User: The target is the CdiI immunity protein domain-containing protein from Luteimicrobium, and the binder is a nanobody.
Target sequence: METLLYLAETYFHQDWDLNAPTPVGVLEEFSRSETAETVASLRSDVEAILAGDLTEDQLRNLWLRQGRSDWDPTRHGWATFRDWFDSILRALP
Starting nanobody: QVQLQESGGGLVQPGGSLRLSCAASGSTLGDNLIGWYRQVPGKERELVATISGSGTQYFADSARGRFTISRGNAKNTVYLQMNNLKPEDTAVYYCWSLDLDDVSFLTWGQGTQVTVSS

Here is the predicted structure of the unmutated complex.
């Protein structure tokens, strides 16, 4: 989970759009800037979360509270946090 | 709140089997998402397997087909059965728990060494 929390805190802060013009663009920048090992770690974290039968409240708490992200995907075009986590997985190589 | 203690590691020959245990104390595992990571010195931790409160399982590709994960709720313990072990499986294995109802509880155990060597 550490890599997912790192993404949420470090890339999806209040100035998230300094890295790229879109949230998916930020995920692509993560994939370019981090090591292959770190990118693989993020993929595994997200796969485990999506498999885990988590509620929307649990996913929201994971991203916004544990990850300390200042960016809420459900205010930026994702219907659910699960849809956002799915988007992360799709954006990773 | 929850405290985790791994056991069952050791030295085993290639092709052998080990069963790791993750015993929880301080509170019940409840609906926590529980899993195993492993770490080779100098590398990042690698996810191995997870099990949810409902029993839904996930396995990393390196583990799928060789490892099984189970939850003994009466013993407040999660087990990782590792079969057909390979030298590549040599690592420190960490149990972890994510409390899905409390904002701040990702908990790790202290780790148990698994060594696969002739």
């Amino acid at each position: 989970m550490e890599t997912l929390l790192y993404l949420a805190e470090t890339y999806f802060h209040q100035d998230w759009d300094l890295n790229a013009p879109t949230p998916v663009g930020v995920l692509e920048e993560f994939s370019r800037s981090e090591t292959a090992e770190t990118v693989a770690s993020l993929r595994s974290d997200v796969e485990a979360i999506l498999a885990g039968d988590l509620t929307e409240d649990q996913l929201r708490n994971l991203w916004l509270r544990q990850g300390r992200s200042d960016w809420d995907p459900t205010r930026h075009g994702w219907a659910t946090f699960r849809d956002w986590f799915d988007s992360i997985l799709r954006a990773l190589p | 709140q929850v405290q985790l203690q791994e056991s069952g590691g050791g030295l085993v020959q290639p092709g052998g089997s080990l069963r790791l245990s993750c015993a929880a104390s301080g509170s019940t595992l409840g609906d926590n998402l529980i899993g195993w990571y492993r770490q080779v010195p100098g590398k990042e931790r690698e996810l191995v397997a997870t099990i949810s409160g409902s029993g839904t399982q996930y396995f990393a590709d390196s583990a799928r087909g060789r490892f099984t994960i189970s939850r003994g709720n009466a013993k407040n313990t999660v087990y990782l059965q590792m079969n057909n072990l390979k030298p590549e499986d040599t690592a420190v294995y960490y149990c972890w728990s994510l409390d899905l109802d409390d904002v701040s509880f990702l908990t790790w155990g202290q780790g148990t060494q698994v060594t696969v060597s002739s």
How does the starting design sit on the target?

Reply: Everything here, structures and binding outcomes alike, is computed from models and not measured, so treat each effect as a prediction. Numbering runs sequentially along each chain as shown.

In the model, the nanobody covers the target's first residue, Met1, a helical stretch from Ser44 to Gly52, the loop at Asp53 and Leu54, and a helix from Gln58 to Gln66. From CDR2, binder Tyr58 lies against target Glu47, Ala48 and Ala51 and hydrogen-bonds to Glu47, while Ser54 and Thr56 hydrogen-bond to Asp53. From CDR3, Trp96 covers Met1, Leu98 meets Gln66, Leu100 sits on Leu54 and Gln58, and Val103 rests on Arg65. The framework helps too: Tyr37 hydrogen-bonds to Asp45 and to the backbone of Met1.

User: Start with CDR2. What happens to binding in the Y58H variant?

Reply: It likely goes down. Tyr58 offers a broad aromatic face to Glu47, Ala48 and Ala51, plus a hydrogen bond to Glu47. The model can't place His58 with confidence, so its new contacts are unknown. A likely reason is that histidine, though aromatic, is smaller and more polar and lacks tyrosine's hydroxyl. The starting design remains the incumbent.

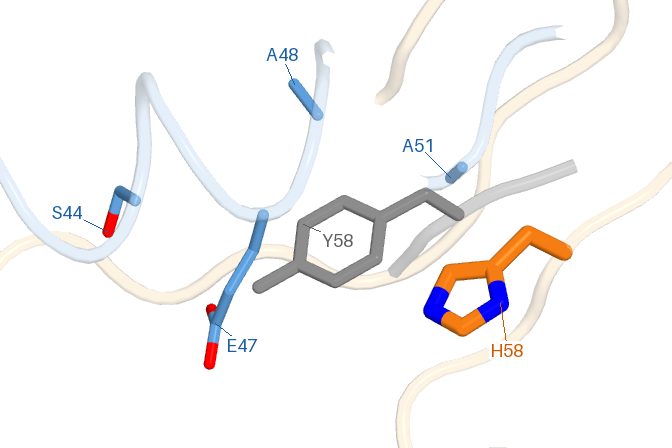
Close-up of Y58H, with the old side chain in gray, the new one in orange, and target residues Ser44, Glu47, Ala48 and Ala51 in blue. Throughout, dashed lines are the polar contacts of just the one model drawn; the discussion ignores those that don't recur across predictions.

User: In CDR3, does the D102Y variant still hold onto the target as well as before?

Reply: Yes, just about as well, by prediction. Asp102 reaches Gln66 through a backbone hydrogen bond, not its side chain. Tyr102 loses that bond and keeps only a marginal touch on Gln66. The flat outcome suggests that this one bond carries little weight. The incumbent is unchanged.

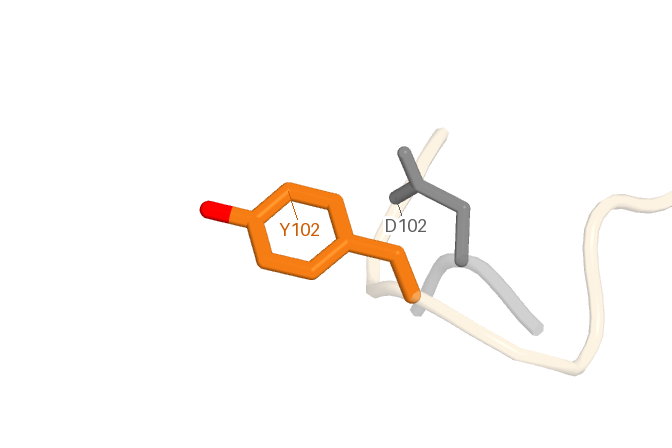
Close-up of D102Y, with no target residue near enough to be drawn.

User: Is the effect of L33K, in CDR1, on affinity positive, negative, or null?

Reply: Negative, and strongly so in the prediction. Leu33 makes only a light contact with target Ile49, yet with Lys33 the model no longer gives a trustworthy placement. The likely problem is a charged side chain where a greasy one had been, beside a nonpolar target residue. The incumbent keeps Leu33.

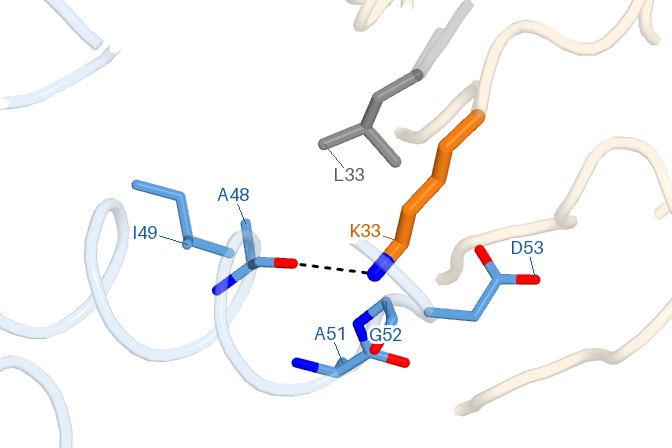
Close-up of L33K, with target residues Ala48, Ile49, Ala51, Gly52 and Asp53.

User: Give me a call on N32D + L33M + D102E: keep, cut, or indifferent?

Reply: Indifferent; predicted binding is roughly flat. Residue 32, in CDR1, has no steady target contact as either Asn or Asp. Met33 rests more firmly on Ile49 than Leu33 does, and Glu102 preserves the backbone hydrogen bond to Gln66. Methionine is nonpolar like leucine, which probably helps this set hold level, though the three mutations aren't tested separately. None is carried forward.

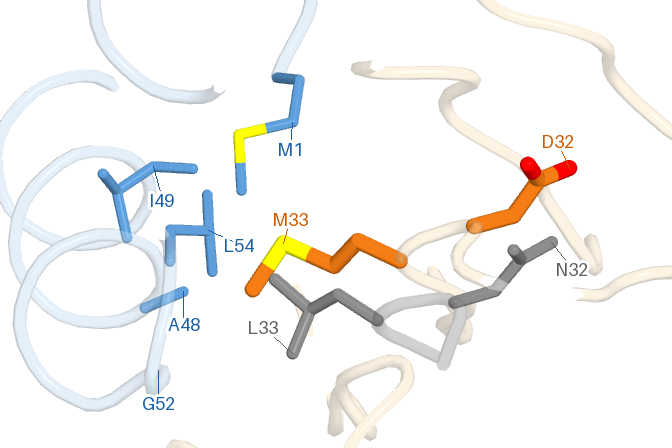
Close-up of N32D and L33M, with target residues Met1, Ala48, Ile49, Gly52 and Leu54.

User: How does L33I + T56N + L106V look for binding?

Reply: Poor; binding is predicted to deteriorate badly. In the incumbent, Leu33 grazes Ile49, Thr56 hydrogen-bonds to Asp53, and Leu106, in CDR3, grazes Gln66. None of the three replacements is placed reliably, so the contacts can't say which mutation does the damage. All three are dropped.

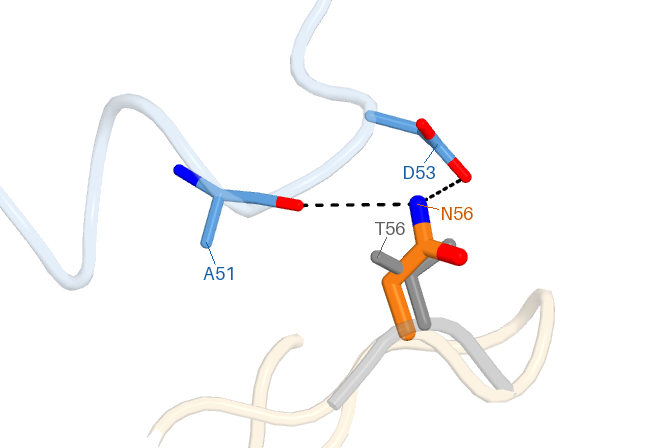
Close-up of T56N, with target residues Ala51 and Asp53.

User: Can you tell me whether L33S improves or worsens binding to the target?

Reply: It worsens it, by a large predicted margin. Leu33 is again the residue beside Ile49, and Ser33 leaves the model without a dependable pose. Serine is small and polar, so it probably gives up the nonpolar surface leucine supplies. Leu33 stays in the incumbent.

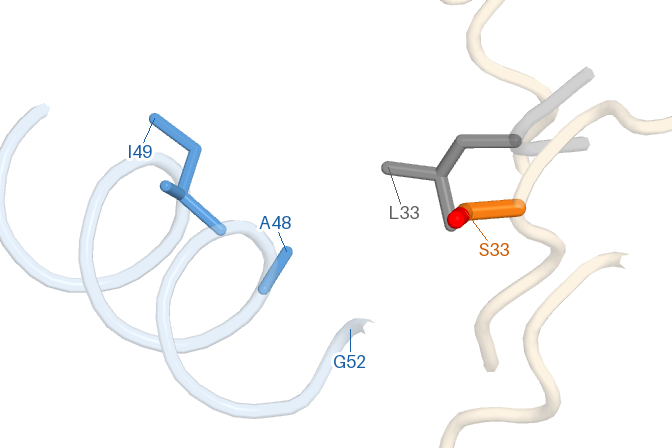
Close-up of L33S, with target residues Ala48, Ile49 and Gly52.

User: Back to position 58. What happens to binding in the Y58T variant?

Reply: It likely goes down, and steeply. Tyr58 covers Glu47, Ala48 and Ala51 and hydrogen-bonds to Glu47; where Thr58 would settle is uncertain. Threonine does have a hydroxyl, but it has no aromatic ring, so the lost bulk is the likelier culprit. The incumbent still carries Tyr58.

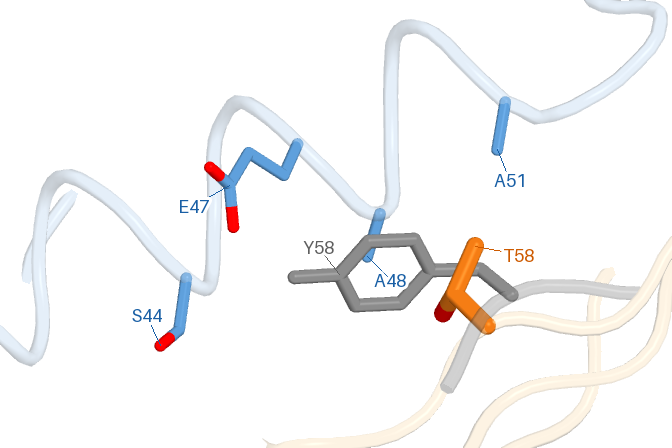
Close-up of Y58T, with target residues Ser44, Glu47, Ala48 and Ala51.

User: Does the T56G + L100Y + V103P variant still hold onto the target as well as before?

Reply: Yes, and even better, according to the prediction. Thr56 loses its hydrogen bond to Asp53, and Gly56 only skims Ala51 and Gly52. Tyr100 sits on Leu54 and Gln58, as Leu100 does. Pro103 gives up Val103's contact with Arg65 for a faint one with Gln66. Nearby, Ser52 and Ser54 now hydrogen-bond to the backbone of Gly52. The smaller Gly56 may give those serines room, but credit can't be divided among the three mutations. All three are carried forward, making this variant the incumbent.

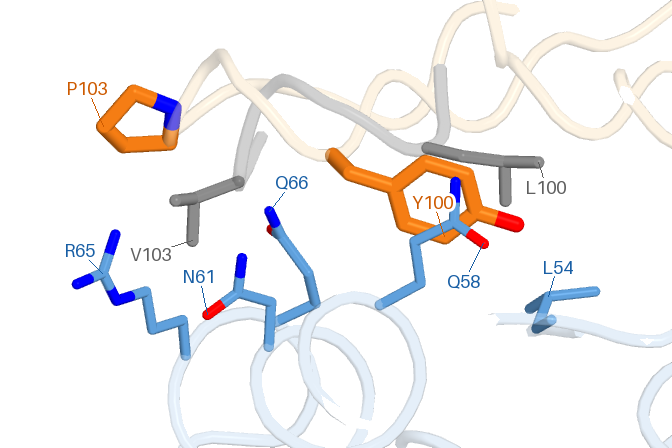
Close-up of L100Y and V103P, with target residues Leu54, Gln58, Asn61, Arg65 and Gln66.

User: On that background, is the effect of Y58N on affinity positive, negative, or null?

Reply: Negative, with a large predicted loss. Tyr58 now covers Ser44, Glu47 and Ala48, and the model has no firm position for Asn58. Asparagine is polar but small and non-aromatic, so it probably can't fill the same space. The incumbent is unchanged.

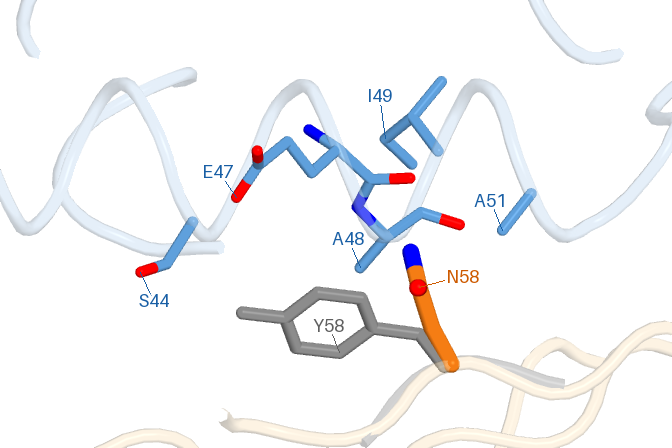
Close-up of Y58N laid onto the earlier design's pose, with target residues Ser44, Glu47, Ala48, Ile49 and Ala51.

User: Give me a call on S54P: keep, cut, or indifferent?

Reply: Indifferent; binding is predicted to be about flat. Ser54 hydrogen-bonds to the backbone of Gly52. Pro54 can't do that with its side chain, but it rests against Asp53, and Asp101 gains a backbone hydrogen bond to Arg65. Those gains may offset the loss. Ser54 remains in the incumbent.

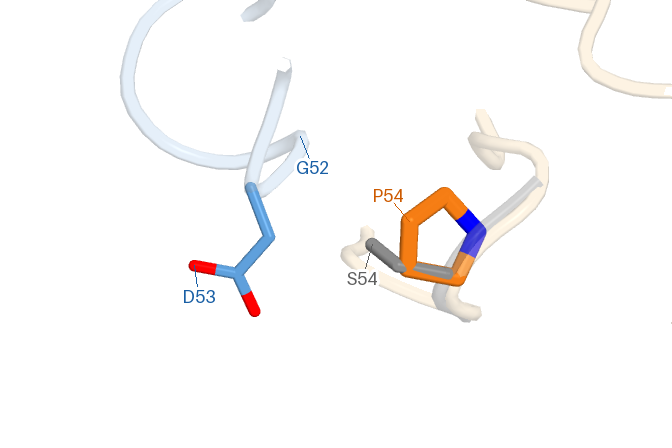
Close-up of S54P, with target residues Gly52 and Asp53.

User: How does L33D + Y100L + P103T look for binding?

Reply: Poor; the prediction is a severe deterioration. Before the change, Leu33 packs against Met1, Tyr100 covers Leu54 and Gln58, and Pro103 lightly meets Gln66. Afterwards, none of the three new residues has a reliable position. A negative charge at 33, next to nonpolar Met1, is a plausible contributor, but the mutations come together and can't be ranked. The incumbent stands.

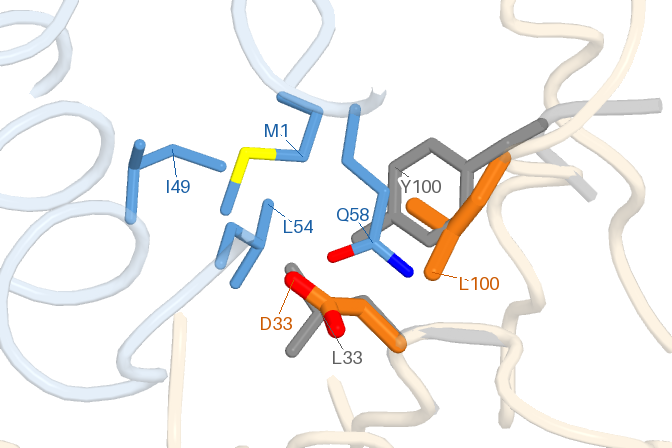
Close-up of L33D and Y100L laid onto the earlier design's pose, with target residues Met1, Ile49, Leu54 and Gln58.

User: Can you tell me whether Y58R improves or worsens binding to the target?

Reply: It worsens it, heavily, in the prediction. Tyr58 lies over Ser44, Glu47 and Ala48, while Arg58 can't be placed with confidence. Arginine is long and could in principle pair with the negative Glu47, but that possibility evidently doesn't make up for the missing aromatic ring. Tyr58 stays.

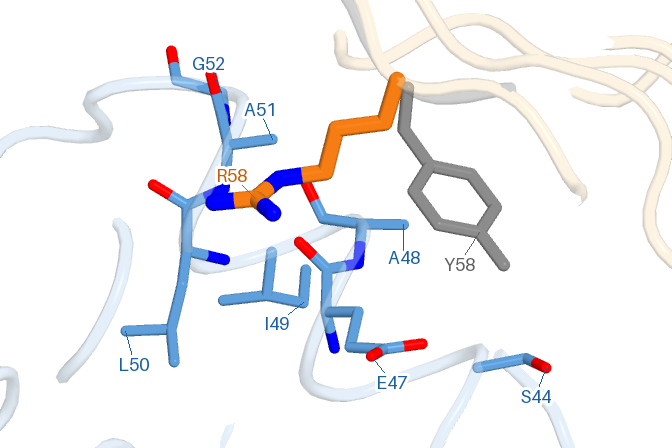
Close-up of Y58R laid onto the earlier design's pose, with target residues Ser44, Glu47, Ala48, Ile49, Leu50, Ala51 and Gly52.

User: What happens to binding in the F105G variant, late in CDR3?

Reply: It likely goes up. Phe105 packs against target Leu5 and Gln66, and Gly105 has no steady contact at all. Yet Leu98 and Leu106 both gain packing on Met1, while Tyr37 loses its hydrogen bond to Asp45. Removing the bulky ring may let the neighboring leucines settle closer to Met1. Gly105 joins the incumbent.

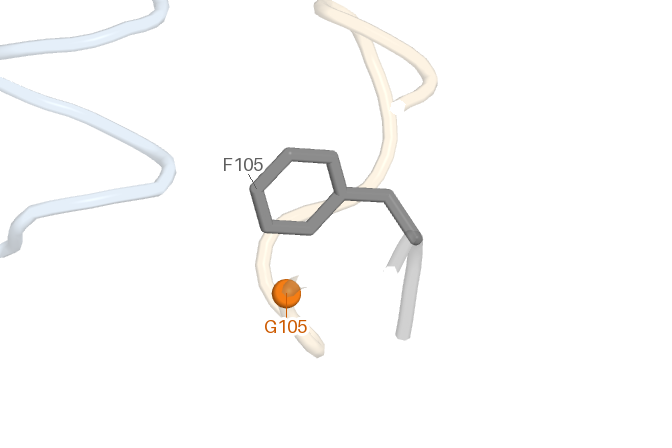
Close-up of F105G, with the old binder laid onto the new pose and no target residue near enough to be drawn.

User: Does the L98I variant still hold onto the target as well as before?

Reply: Yes, and even better, by prediction. Ile98 touches the same residues as Leu98: Met1, Leu62 and Gln66. Elsewhere, Tyr37 gains hydrogen bonds to Asp45 and the backbone of Glu2, and Tyr58 swaps a hydrogen bond to Ser44 for one to Glu47. Asp101 loses its bond to Asn61. The tyrosine bonds may contribute, but residue 98's own contacts don't explain the gain. Ile98 is carried forward in the new incumbent.

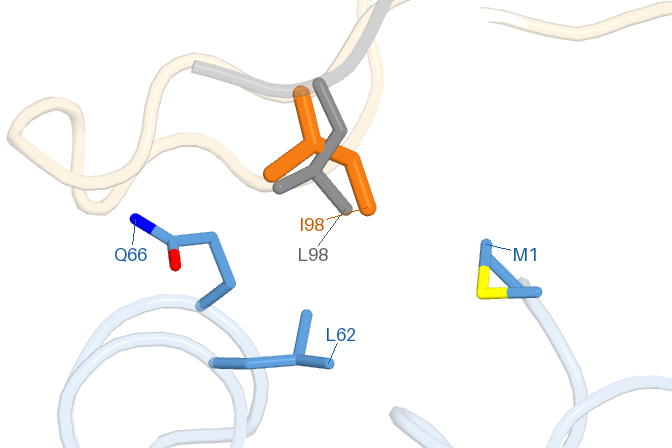
Close-up of L98I, with target residues Met1, Leu62 and Gln66.

User: Is the effect of T50Y + S54T + G105H on affinity positive, negative, or null?

Reply: Negative, and the predicted drop is large. Tyr50, in CDR2, gains broad packing on Met1, Ala48, Ile49 and Leu54, and His105 gains contacts with Leu5, Glu9 and Arg68. Thr54 trades Ser54's hydrogen bonds to the backbone of Gly52 and Asp53 for one to Gln58. The whole pose shifts, and Tyr37 loses its bonds to Glu2 and Asp45. The added contacts don't account for the poor result, and no single mutation can be blamed. The incumbent is kept.

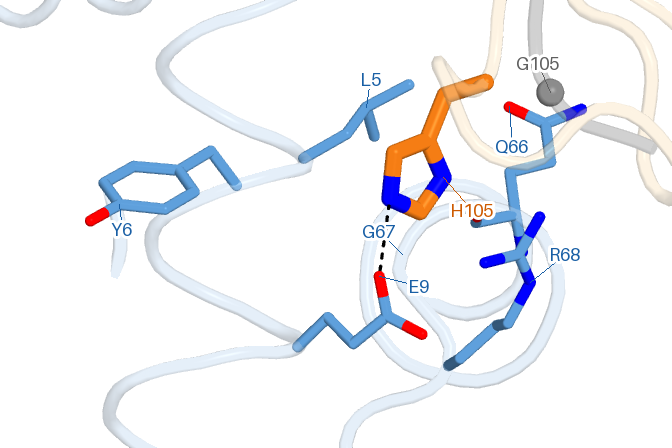
Close-up of G105H, with target residues Leu5, Tyr6, Glu9, Gln66, Gly67 and Arg68.

User: Give me a call on Y100L: keep, cut, or indifferent?

Reply: Cut; binding is expected to worsen. Leu100 still packs on Leu54 and Gln58 and even adds Leu62, but the residue's backbone hydrogen bond to Gln66 disappears. Nearby, Asp101 loses its salt bridge with Arg65, and Pro103 loses a backbone hydrogen bond to Arg68. Those polar losses probably outweigh the extra greasy contact. Tyr100 stays in the incumbent.

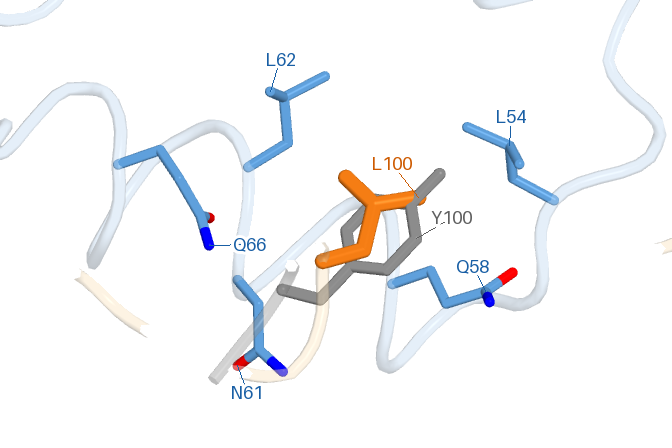
Close-up of Y100L, with target residues Leu54, Gln58, Asn61, Leu62 and Gln66.

User: How does Q57E look for binding?

Reply: Unremarkable, with predicted binding about unchanged. Residue 57, in CDR2, merely brushes Ala51 as either Gln or Glu. Tyr37 loses its hydrogen bond to Asp45, without a clear cost. With so little contact at 57, the added charge probably has little to act on. The incumbent keeps Gln57.

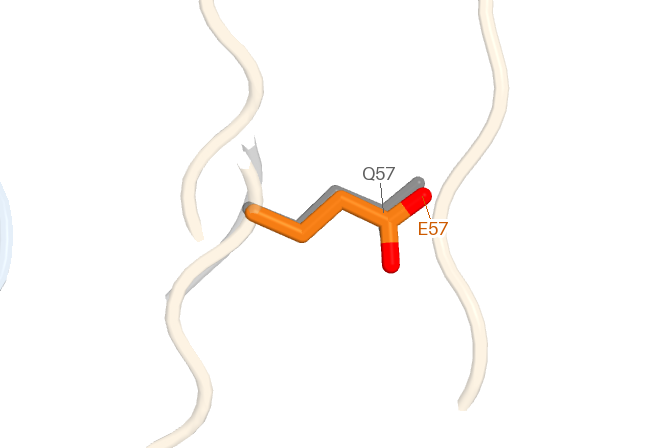
Close-up of Q57E, with no target residue near enough to be drawn.

User: Can you tell me whether G56K + I98L + L106F improves or worsens binding to the target?

Reply: It worsens it, by a wide predicted margin. Lys56 packs on Asp53, and Phe106 covers Met1, Leu5 and Glu2, one residue more than Leu106. But Leu98 keeps only Leu62, losing Met1 and Gln66, and Leu33 also comes away from Met1. That weaker hold on Met1 may matter, though the mutations aren't separated. All three are dropped.

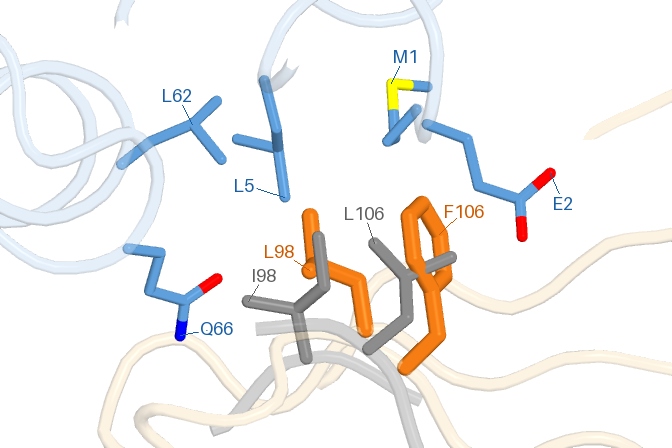
Close-up of I98L and L106F, with target residues Met1, Glu2, Leu5, Leu62 and Gln66.

User: Which design stands at the end, and how does it compare with the start?

Reply: The last incumbent, which combines T56G, L98I, L100Y, V103P and F105G. Its binding is predicted to be far better than the starting design's, and its modelled interface is confident. Whether it binds in reality is unknown.
Final sequence: QVQLQESGGGLVQPGGSLRLSCAASGSTLGDNLIGWYRQVPGKERELVATISGSGGQYFADSARGRFTISRGNAKNTVYLQMNNLKPEDTAVYYCWSIDYDDPSGLTWGQGTQVTVSS

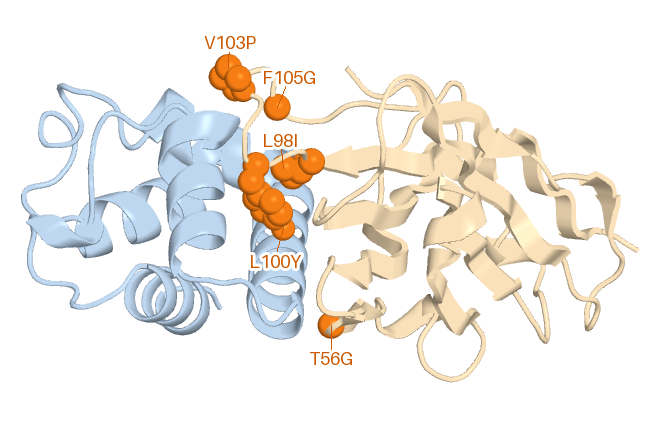
The whole final complex, with the target in pale blue, the binder in pale orange, and the side chains that differ from the start as orange spheres.

User: So what does this target want from a binder?

Reply: The predictions favor a tyrosine at 58 above all, lying over Ser44, Glu47 and Ala48. His, Thr, Asn and Arg each lose there on their own, so neither a hydroxyl, a charge nor a smaller ring is enough.

At 33 they favor a nonpolar side chain near Met1 and Ile49. Lys and Ser fail alone, and Asp fails in company. Met is tolerated within a neutral set, while Ile appears only in a losing one, so its own effect is open.

In CDR3, Ile98 is favored over Leu against Met1, Leu62 and Gln66, and Tyr100 over Leu on Leu54 and Gln58. Gly105 is favored over Phe; His there appears only in a losing combination. Leu106 packs on Met1 and Leu5, and its Val and Phe replacements also come only in losing sets. Pro103 and Gly56 arrive together with Tyr100, so their separate worth is unproven.

Asp101 offers a negative charge to Arg65, and Tyr37 hydrogen-bonds around Met1, Glu2 and Asp45. Positions 54, 57 and 102 look more forgiving: S54P, Q57E and D102Y are each roughly neutral.

What to avoid, then, is replacing Tyr58, putting polar or charged groups at 33, and judging a mutation by its contact count alone. Phe105 gives up real contacts to become glycine and predicted binding improves, while the T50Y + S54T + G105H set gains many and falls far behind.